# A minibinder against an MmcQ/YjbR family DNA-binding protein

The starting design is a 65-residue minibinder that lays two helices and an N-terminal loop against a mostly helical face of its target, an MmcQ/YjbR family DNA-binding protein from the Sinorhizobium/Ensifer group.

Target sequence: MLTEELEKLALSLPGTQENAHFGTRDFRVGKRIFMSLPEAGRVVFKFTRDQQRMLLEMEPGVCAAVPGGWGDRGWTSLYFVGADEELIRQSMETAWRNVAPKNLVRKNGRH

Starting design: QFLFPGLSREEQIELAAKYLRRARERARAANPGISEAEVEAEAARLLDAMAPFLRDPDIYNELRQ

Structure prediction before any mutation:
Amino acid sequence: MLTEELEKLALSLPGTQENAHFGTRDFRVGKRIFMSLPEAGRVVFKFTRDQQRMLLEMEPGVCAAVPGGWGDRGWTSLYFVGADEELIRQSMETAWRNVAPKNLVRKNGRH
Amino acid sequence: QFLFPGLSREEQIELAAKYLRRARERARAANPGISEAEVEAEAARLLDAMAPFLRDPDIYNELRQ
Repeated sequence: MLTEELEKLALSLPGTQENAHFGTRDFRVGKRIFMSLPEAGRVVFKFTRDQQRMLLEMEPGVCAAVPGGWGDRGWTSLYFVGADEELIRQSMETAWRNVAPKNLVRKNGRH
Repeated sequence: QFLFPGLSREEQIELAAKYLRRARERARAANPGISEAEVEAEAARLLDAMAPFLRDPDIYNELRQ
């Protein structure tokens, strides 16, 4: 998956806005960050601890917890070059759902 | 939820089984002298981590063998 494809996918999620500060691009919904692009080939998503644990066990060569307290709060790096595109898409949608306002999640095709 | 939302029961079983198979392969590749009991312990750990995201406990029980 190319970085440009990842960016387009993120911006397709309802209410998502791109920001940047000090060389780090981030993506927000409802004023909360769910995703960042700290460097080429690496994306960081906001997961719950259970989501993080499952992904780290399923894909130990693709993902790692962010070091320190951010990782302890569920922030997880994915190395998306050469990774399964469905894994990346599902991860991004999950991270967005974790922080999006509930009304927006319901309007995005959920009951 | 994560990775499994929208999948049918059968699709969840197949996806989880695929990941369990890959975990066993990874364990054997990383340690060629590994015992089958240790390989299955690695797979069981992954299954336990997937369990909160499976549609029902019957899927977990089926994958445990």

Target M54 and M58 form the hydrophobic center of the site. The binder's loop reaches them with F2 and L3, helix 1 with Y19, and helix 2 with L46, A49, M50 and F53. Along an acidic rim, binder R45 forms a salt bridge with target E57, and binder Y19 hydrogen bonds to target E59.

All structures and effects on binding here are a prediction model's guesses, presumably reasonable but never measured. Each mutant is made from the running best and compared with it.

## Helix 1 and the N-terminal loop

The first mutant, Y19L, replaces the tyrosine that lies against target M58 and E59 and hydrogen bonds to the latter. The edit is predicted to destabilize the complex greatly and is dropped. No reliable pose emerges. Leucine cannot make the hydrogen bond, on which the starting design may depend.

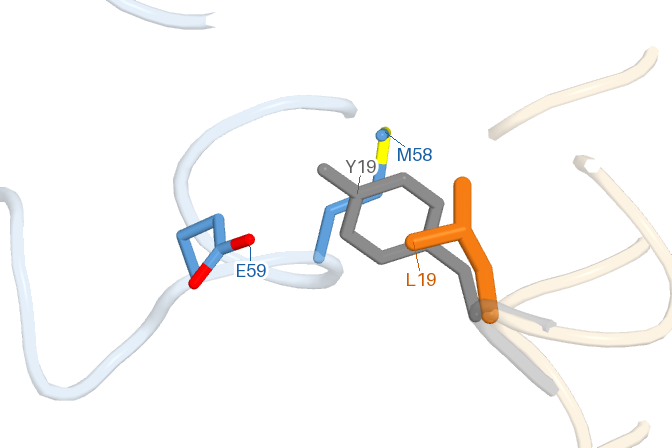
Y19L is laid onto the earlier pose, with the old side chain gray, the new one orange, and target M58 and E59 blue. The close-ups each come from a single predicted structure, whose polar contacts are dashed; only those that persist from model to model count as bonds in the text.

The next mutant pairs L3F with R55E. Binder L3 touches target M54, M58, L87 and Q90, while R55 has no lasting contact. By the model, this mutant is more likely to bind, and it becomes the running best. F3 keeps those neighbors, adds target L55 and makes a backbone hydrogen bond to target Q90, although binder F2 loses target F47 and S91. Since E55 also lacks a steady partner, fuller packing by the ring is the likelier cause.

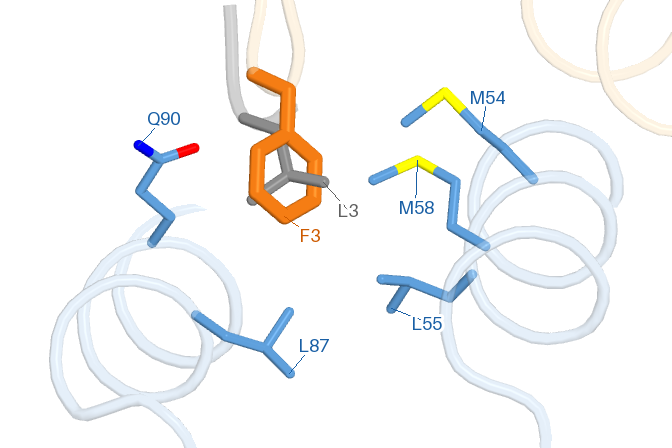
L3F is shown among target M54, L55, M58, L87 and Q90.

Y19L now comes with P5N and E42R. In this background Y19 touches only target M58, and neither P5 nor E42 engages the target steadily. The combination is predicted to stabilize the complex, so all three edits carry forward. L19 stays on target M58, N5 hydrogen bonds to the backbone of target H111, and binder P52 reaches target D50. Binder R26 leaves target E57 and P60 for a salt bridge with E59. Leucine is perhaps tolerable now because the tyrosine's hydrogen bond was already gone.

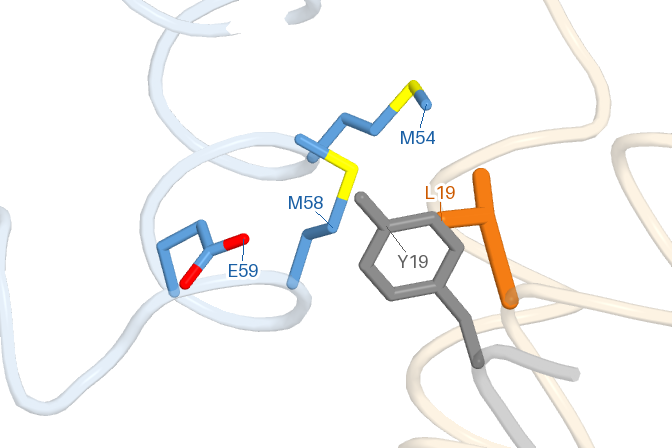
Y19L appears beside target M54, M58 and E59.

## Helix 2 and its neighbors

R26E, A49I and M50I are tested together. R26 bonds to target E59 and the backbone of M58, A49 sits against target R53, M54 and E57, and M50 touches target M54. The model finds this mutant far less likely to bind, and it is discarded without a dependable pose. Repulsion from target E59 and crowding by branched side chains are both plausible, but cannot be separated here.

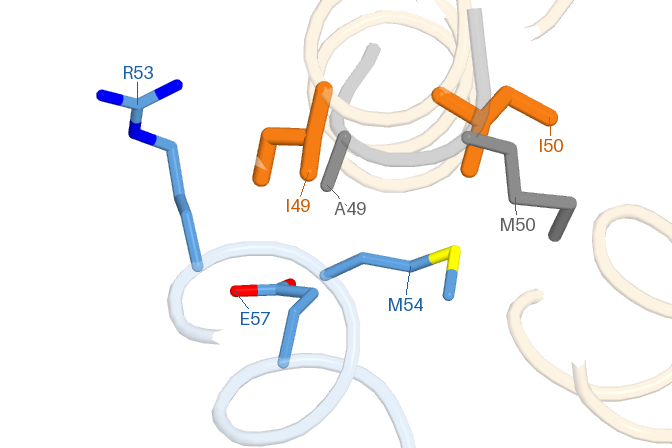
A49I and M50I are drawn with target R53, M54 and E57.

R45N changes the arginine that pairs with target E57. Predicted to destabilize the complex, it is not kept. N45 only grazes target R53 and E57, probably because a short, neutral amide offers neither the reach nor the charge of arginine.

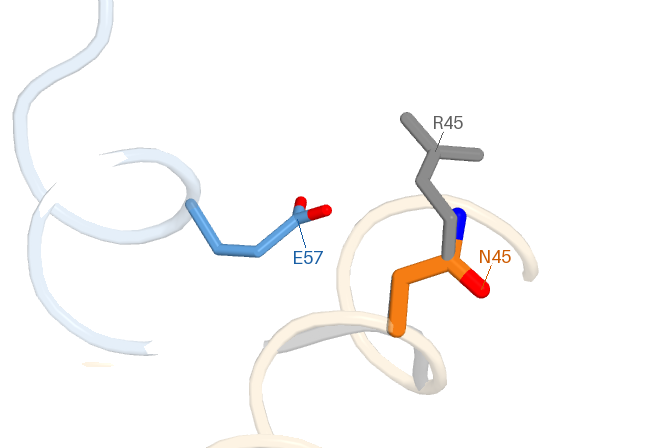
R45N is shown with target E57.

Another mutant combines F2Y, N5E and L19I. F2 contacts target Q51, M54 and T94, N5 bonds to target H111, and L19 rests on target M58. Binding is less likely, by the model, and the running best stands. The binder shifts: Y2 makes backbone hydrogen bonds with target T94 and R97, E5 makes one with target Q90, and I19 stays on target M58. The new bonds may not repay the losses, which include binder R45's salt bridge.

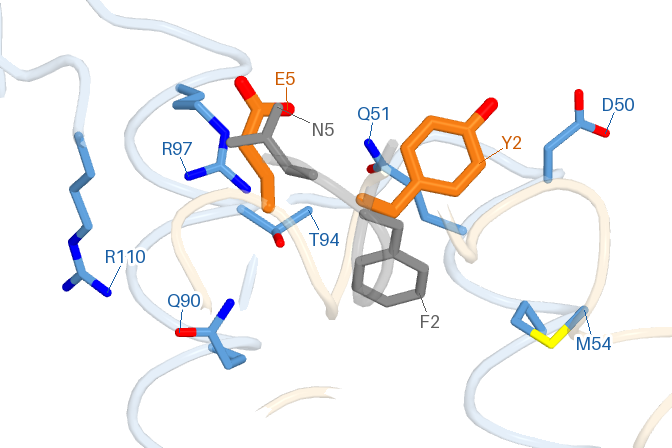
F2Y and N5E appear with target residues including Q51, M54, Q90, T94 and R97.

A49Y puts an aromatic ring in place of the methyl group facing target R53, M54 and E57. It is predicted to destabilize the complex severely and is rejected. The model cannot place the binder with confidence, suggesting that helix 2 lies too close to the target here to admit a ring.

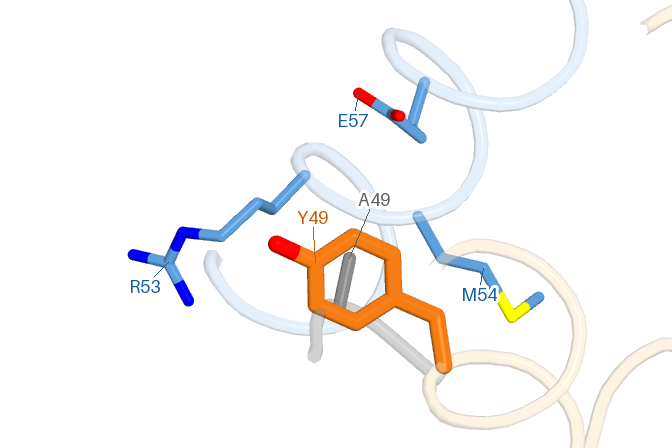
A49Y is drawn beside target R53, M54 and E57.

A49L tries leucine against the same target residues. This mutant is much less likely to bind, by the model, so alanine stays. L49 still touches target R53, M54 and E57, and the contacts alone do not explain the result. Alongside the tyrosine and isoleucine mutants, however, it points to a size limit.

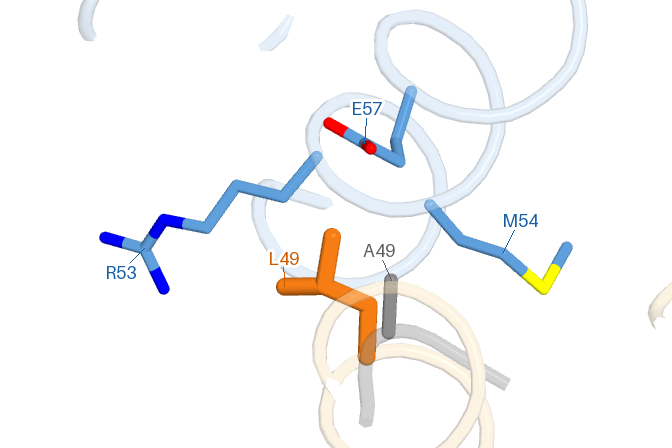
A49L is drawn beside target R53, M54 and E57.

One turn along the helix, F53L replaces a ring that lies on target D50, Q51 and M54. The edit is predicted to stabilize the complex and joins the running best. L53 keeps the same partners, while binder F2 moves from target Q51, M54 and T94 to M58, D84 and E86. The smaller side chain may let the loop settle differently, an example of an edit acting beyond its own contacts.

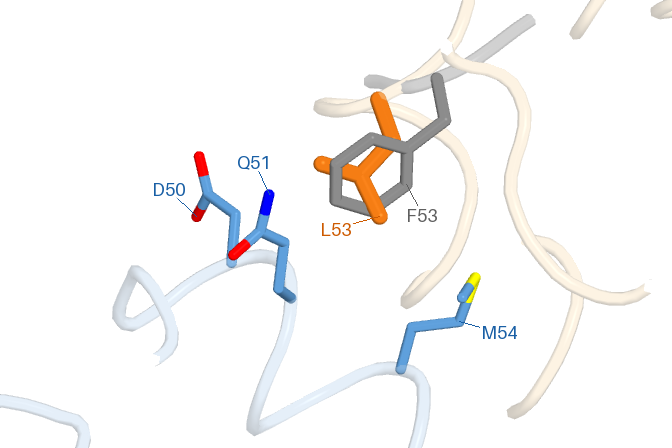
F53L is shown with target D50, Q51 and M54.

L46A, D48F, M50V and P52I all alter helix 2. L46 contacts target E57 and M58, M50 contacts target M54, and P52 contacts target D50, while D48 has no steady partner. By the model, the mutant is far less likely to bind, and none of its edits is kept. No trustworthy pose is found. Shortening residues 46 and 50 could uncover the target's methionines, though the other edits may matter as much.

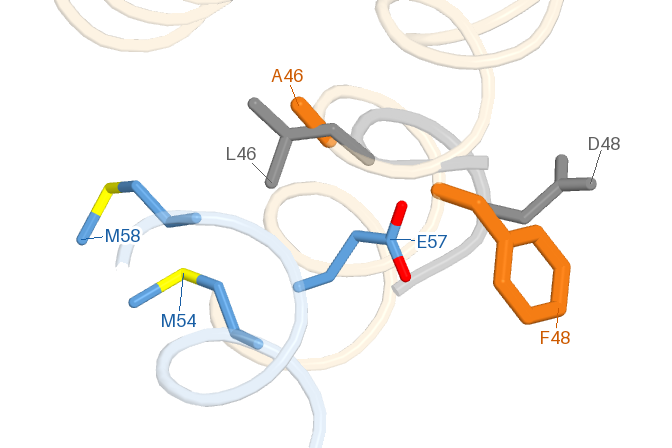
L46A and D48F are laid onto the earlier pose near target M54, E57 and M58.

P52I alone isolates the proline that touches target D50. The complex is predicted to be greatly destabilized, so proline remains. Again there is no reliable pose, and this edit could by itself account for the preceding result. Proline's compact ring may set a backbone shape that isoleucine does not hold.

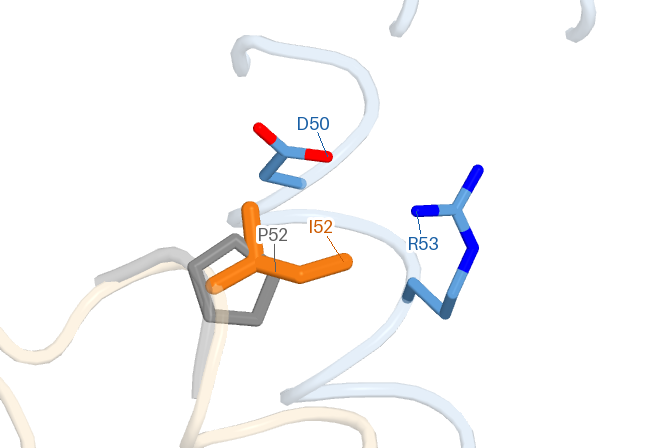
P52I appears with target D50 and R53.

## The loop and the acidic rim

The next mutant carries N5S, A23E, A44G and D56G. N5 brushes target R97, and the other three make no lasting contact. The model rates it more likely to bind, making it the running best. S5 still only brushes target R97, and E23 sits near the like charge of target E57, which would ordinarily be unfavorable. The contacts do not explain the gain.

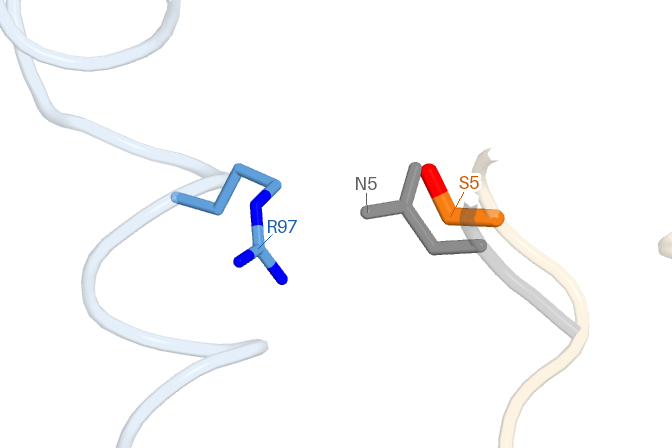
N5S is shown near target R97.

F3L restores the original leucine where phenylalanine now contacts target M54, L55, Q90, S91 and T94. This reversal is predicted to destabilize the complex strongly, and F3 is retained. L3 reaches only target T94, and binder F2 loses target E86. The single edit supports the earlier inference that the ring fills space between the target's helices better than leucine does.

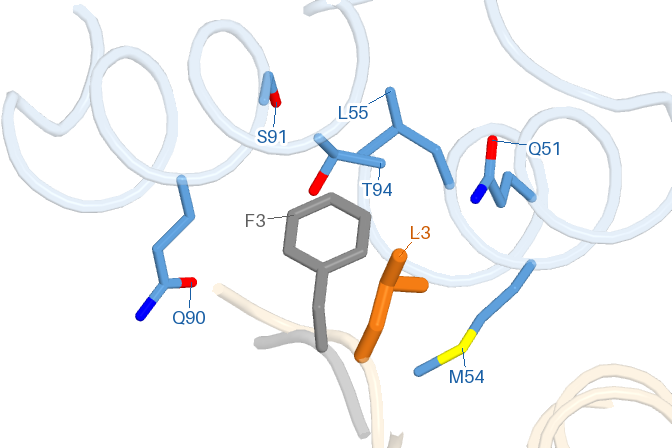
F3L is drawn among target Q51, M54, L55, Q90, S91 and T94.

R22F replaces a helix 1 arginine that now forms a salt bridge with target E59. Binding becomes far less likely, by the model, and the edit is dropped. F22 finds no steady partner, and binder F3 loses target L55 and S91 as the loop's contacts rearrange. The charge pair probably helps hold the whole binder in register.

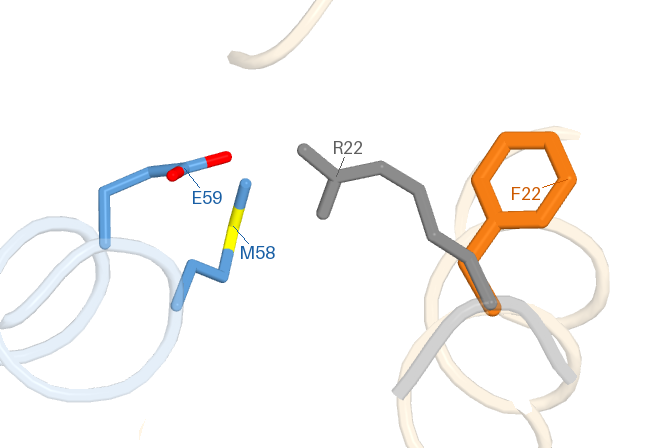
R22F appears with target M58 and E59.

R42E and L46D introduce acids on helix 2, where R42 grazes target E57 and L46 lies against target E57 and M58. The pair is predicted to destabilize the complex greatly and is set aside. No pose is convincing. Both acids would be expected to repel target E57, and aspartate would also remove hydrophobic cover from target M58.

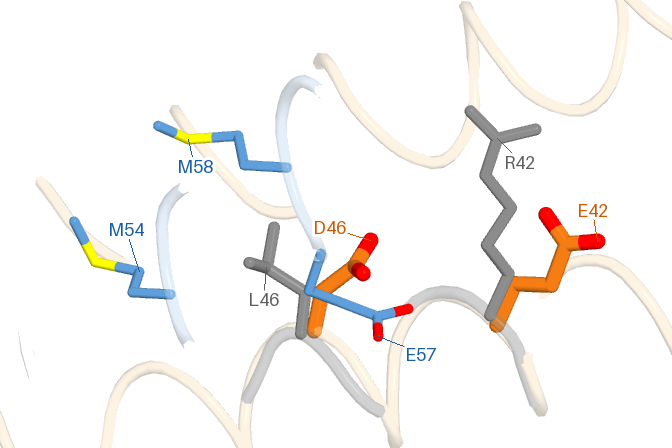
L46D and R42E are laid onto the earlier pose beside target M54, E57 and M58.

F2V is combined with E23Q. F2 touches target M58, D84, E86 and L87 and makes a backbone hydrogen bond to Q90, while E23 lies near target E57. The mutant is about as likely to bind, by the model, and the running best is unchanged. V2 keeps the backbone bond and touches target M58, L87 and Q90, and Q23 hydrogen bonds to the backbone of target E57. Position 2 may not need a ring, or the two edits may offset each other.

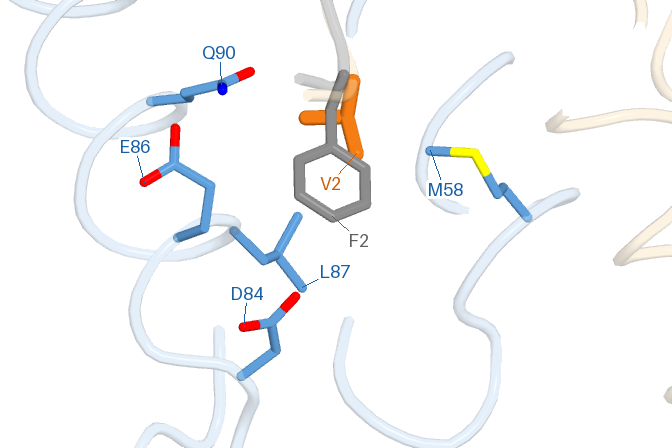
F2V is shown with target M58, D84, E86, L87 and Q90.

E23K, R45N, L46K and P52I come as a set. E23 is near target E57, R45 pairs with it, L46 lies on target E57 and M58, and P52 meets target D50. A large destabilization of the complex is predicted, with no dependable pose, and the set is discarded. R45N and P52I were each unfavorable alone, so little can be inferred about the lysines.

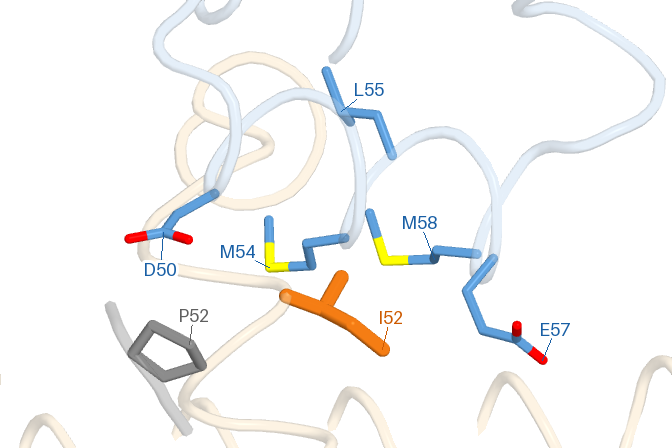
P52I is laid onto the earlier pose with target D50, M54, L55, E57 and M58.

E23W exchanges the glutamate near target E57 for tryptophan. By the model, this mutant is much less likely to bind, and E23 stays. W23 hydrogen bonds to target E57 and touches M58, but the binder shifts and its F2 loses target M58, E86 and L87. The bulky ring seems to gain local contacts at the expense of the loop's fit.

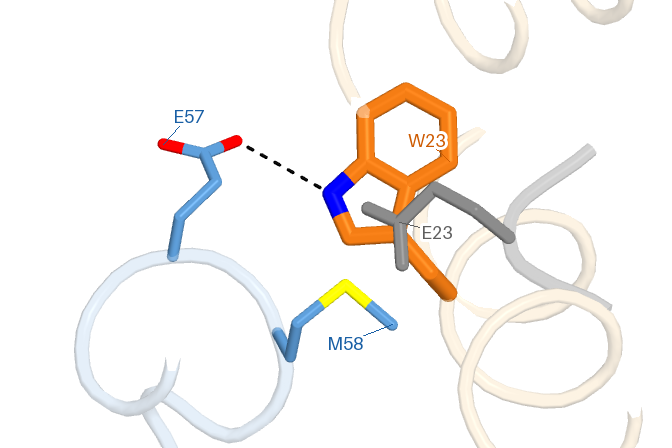
E23W is drawn with target E57 and M58.

## The whole interface

The best design overall carries L3F, P5S, Y19L, A23E, E42R, A44G, F53L, R55E and D56G relative to the start. By the model it is far more likely to bind than the starting design, and its interface is predicted with confidence.

Final design: QFFFSGLSREEQIELAAKLLRRERERARAANPGISEAEVEARAGRLLDAMAPLLEGPDIYNELRQ

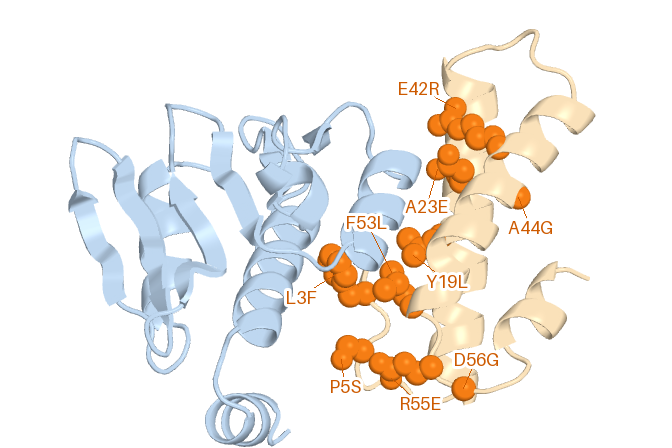
The final complex shows the target in pale blue and the binder in pale orange, with side chains that differ from the start as orange spheres.

The predictions favor hydrophobic cover over target M54 and M58, bordered by positive charge. On the binder, phenylalanine at position 3 anchors the loop, and L19, L46 and M50 surround the methionines, with leucine preferred to phenylalanine at 53. Position 2 accepts phenylalanine or, alongside Q23, valine. Binder arginines 22 and 26 pair with target E59, and arginine 45 with target E57, with single edits supporting the value of 22 and 45.

The predictions also favor keeping binder position 49 as small as alanine and retaining proline at 52. They argue against shrinking F3 to leucine, removing the rim arginines or placing tryptophan at 23 and, less certainly because the edits came in groups, against a small or charged residue at 46.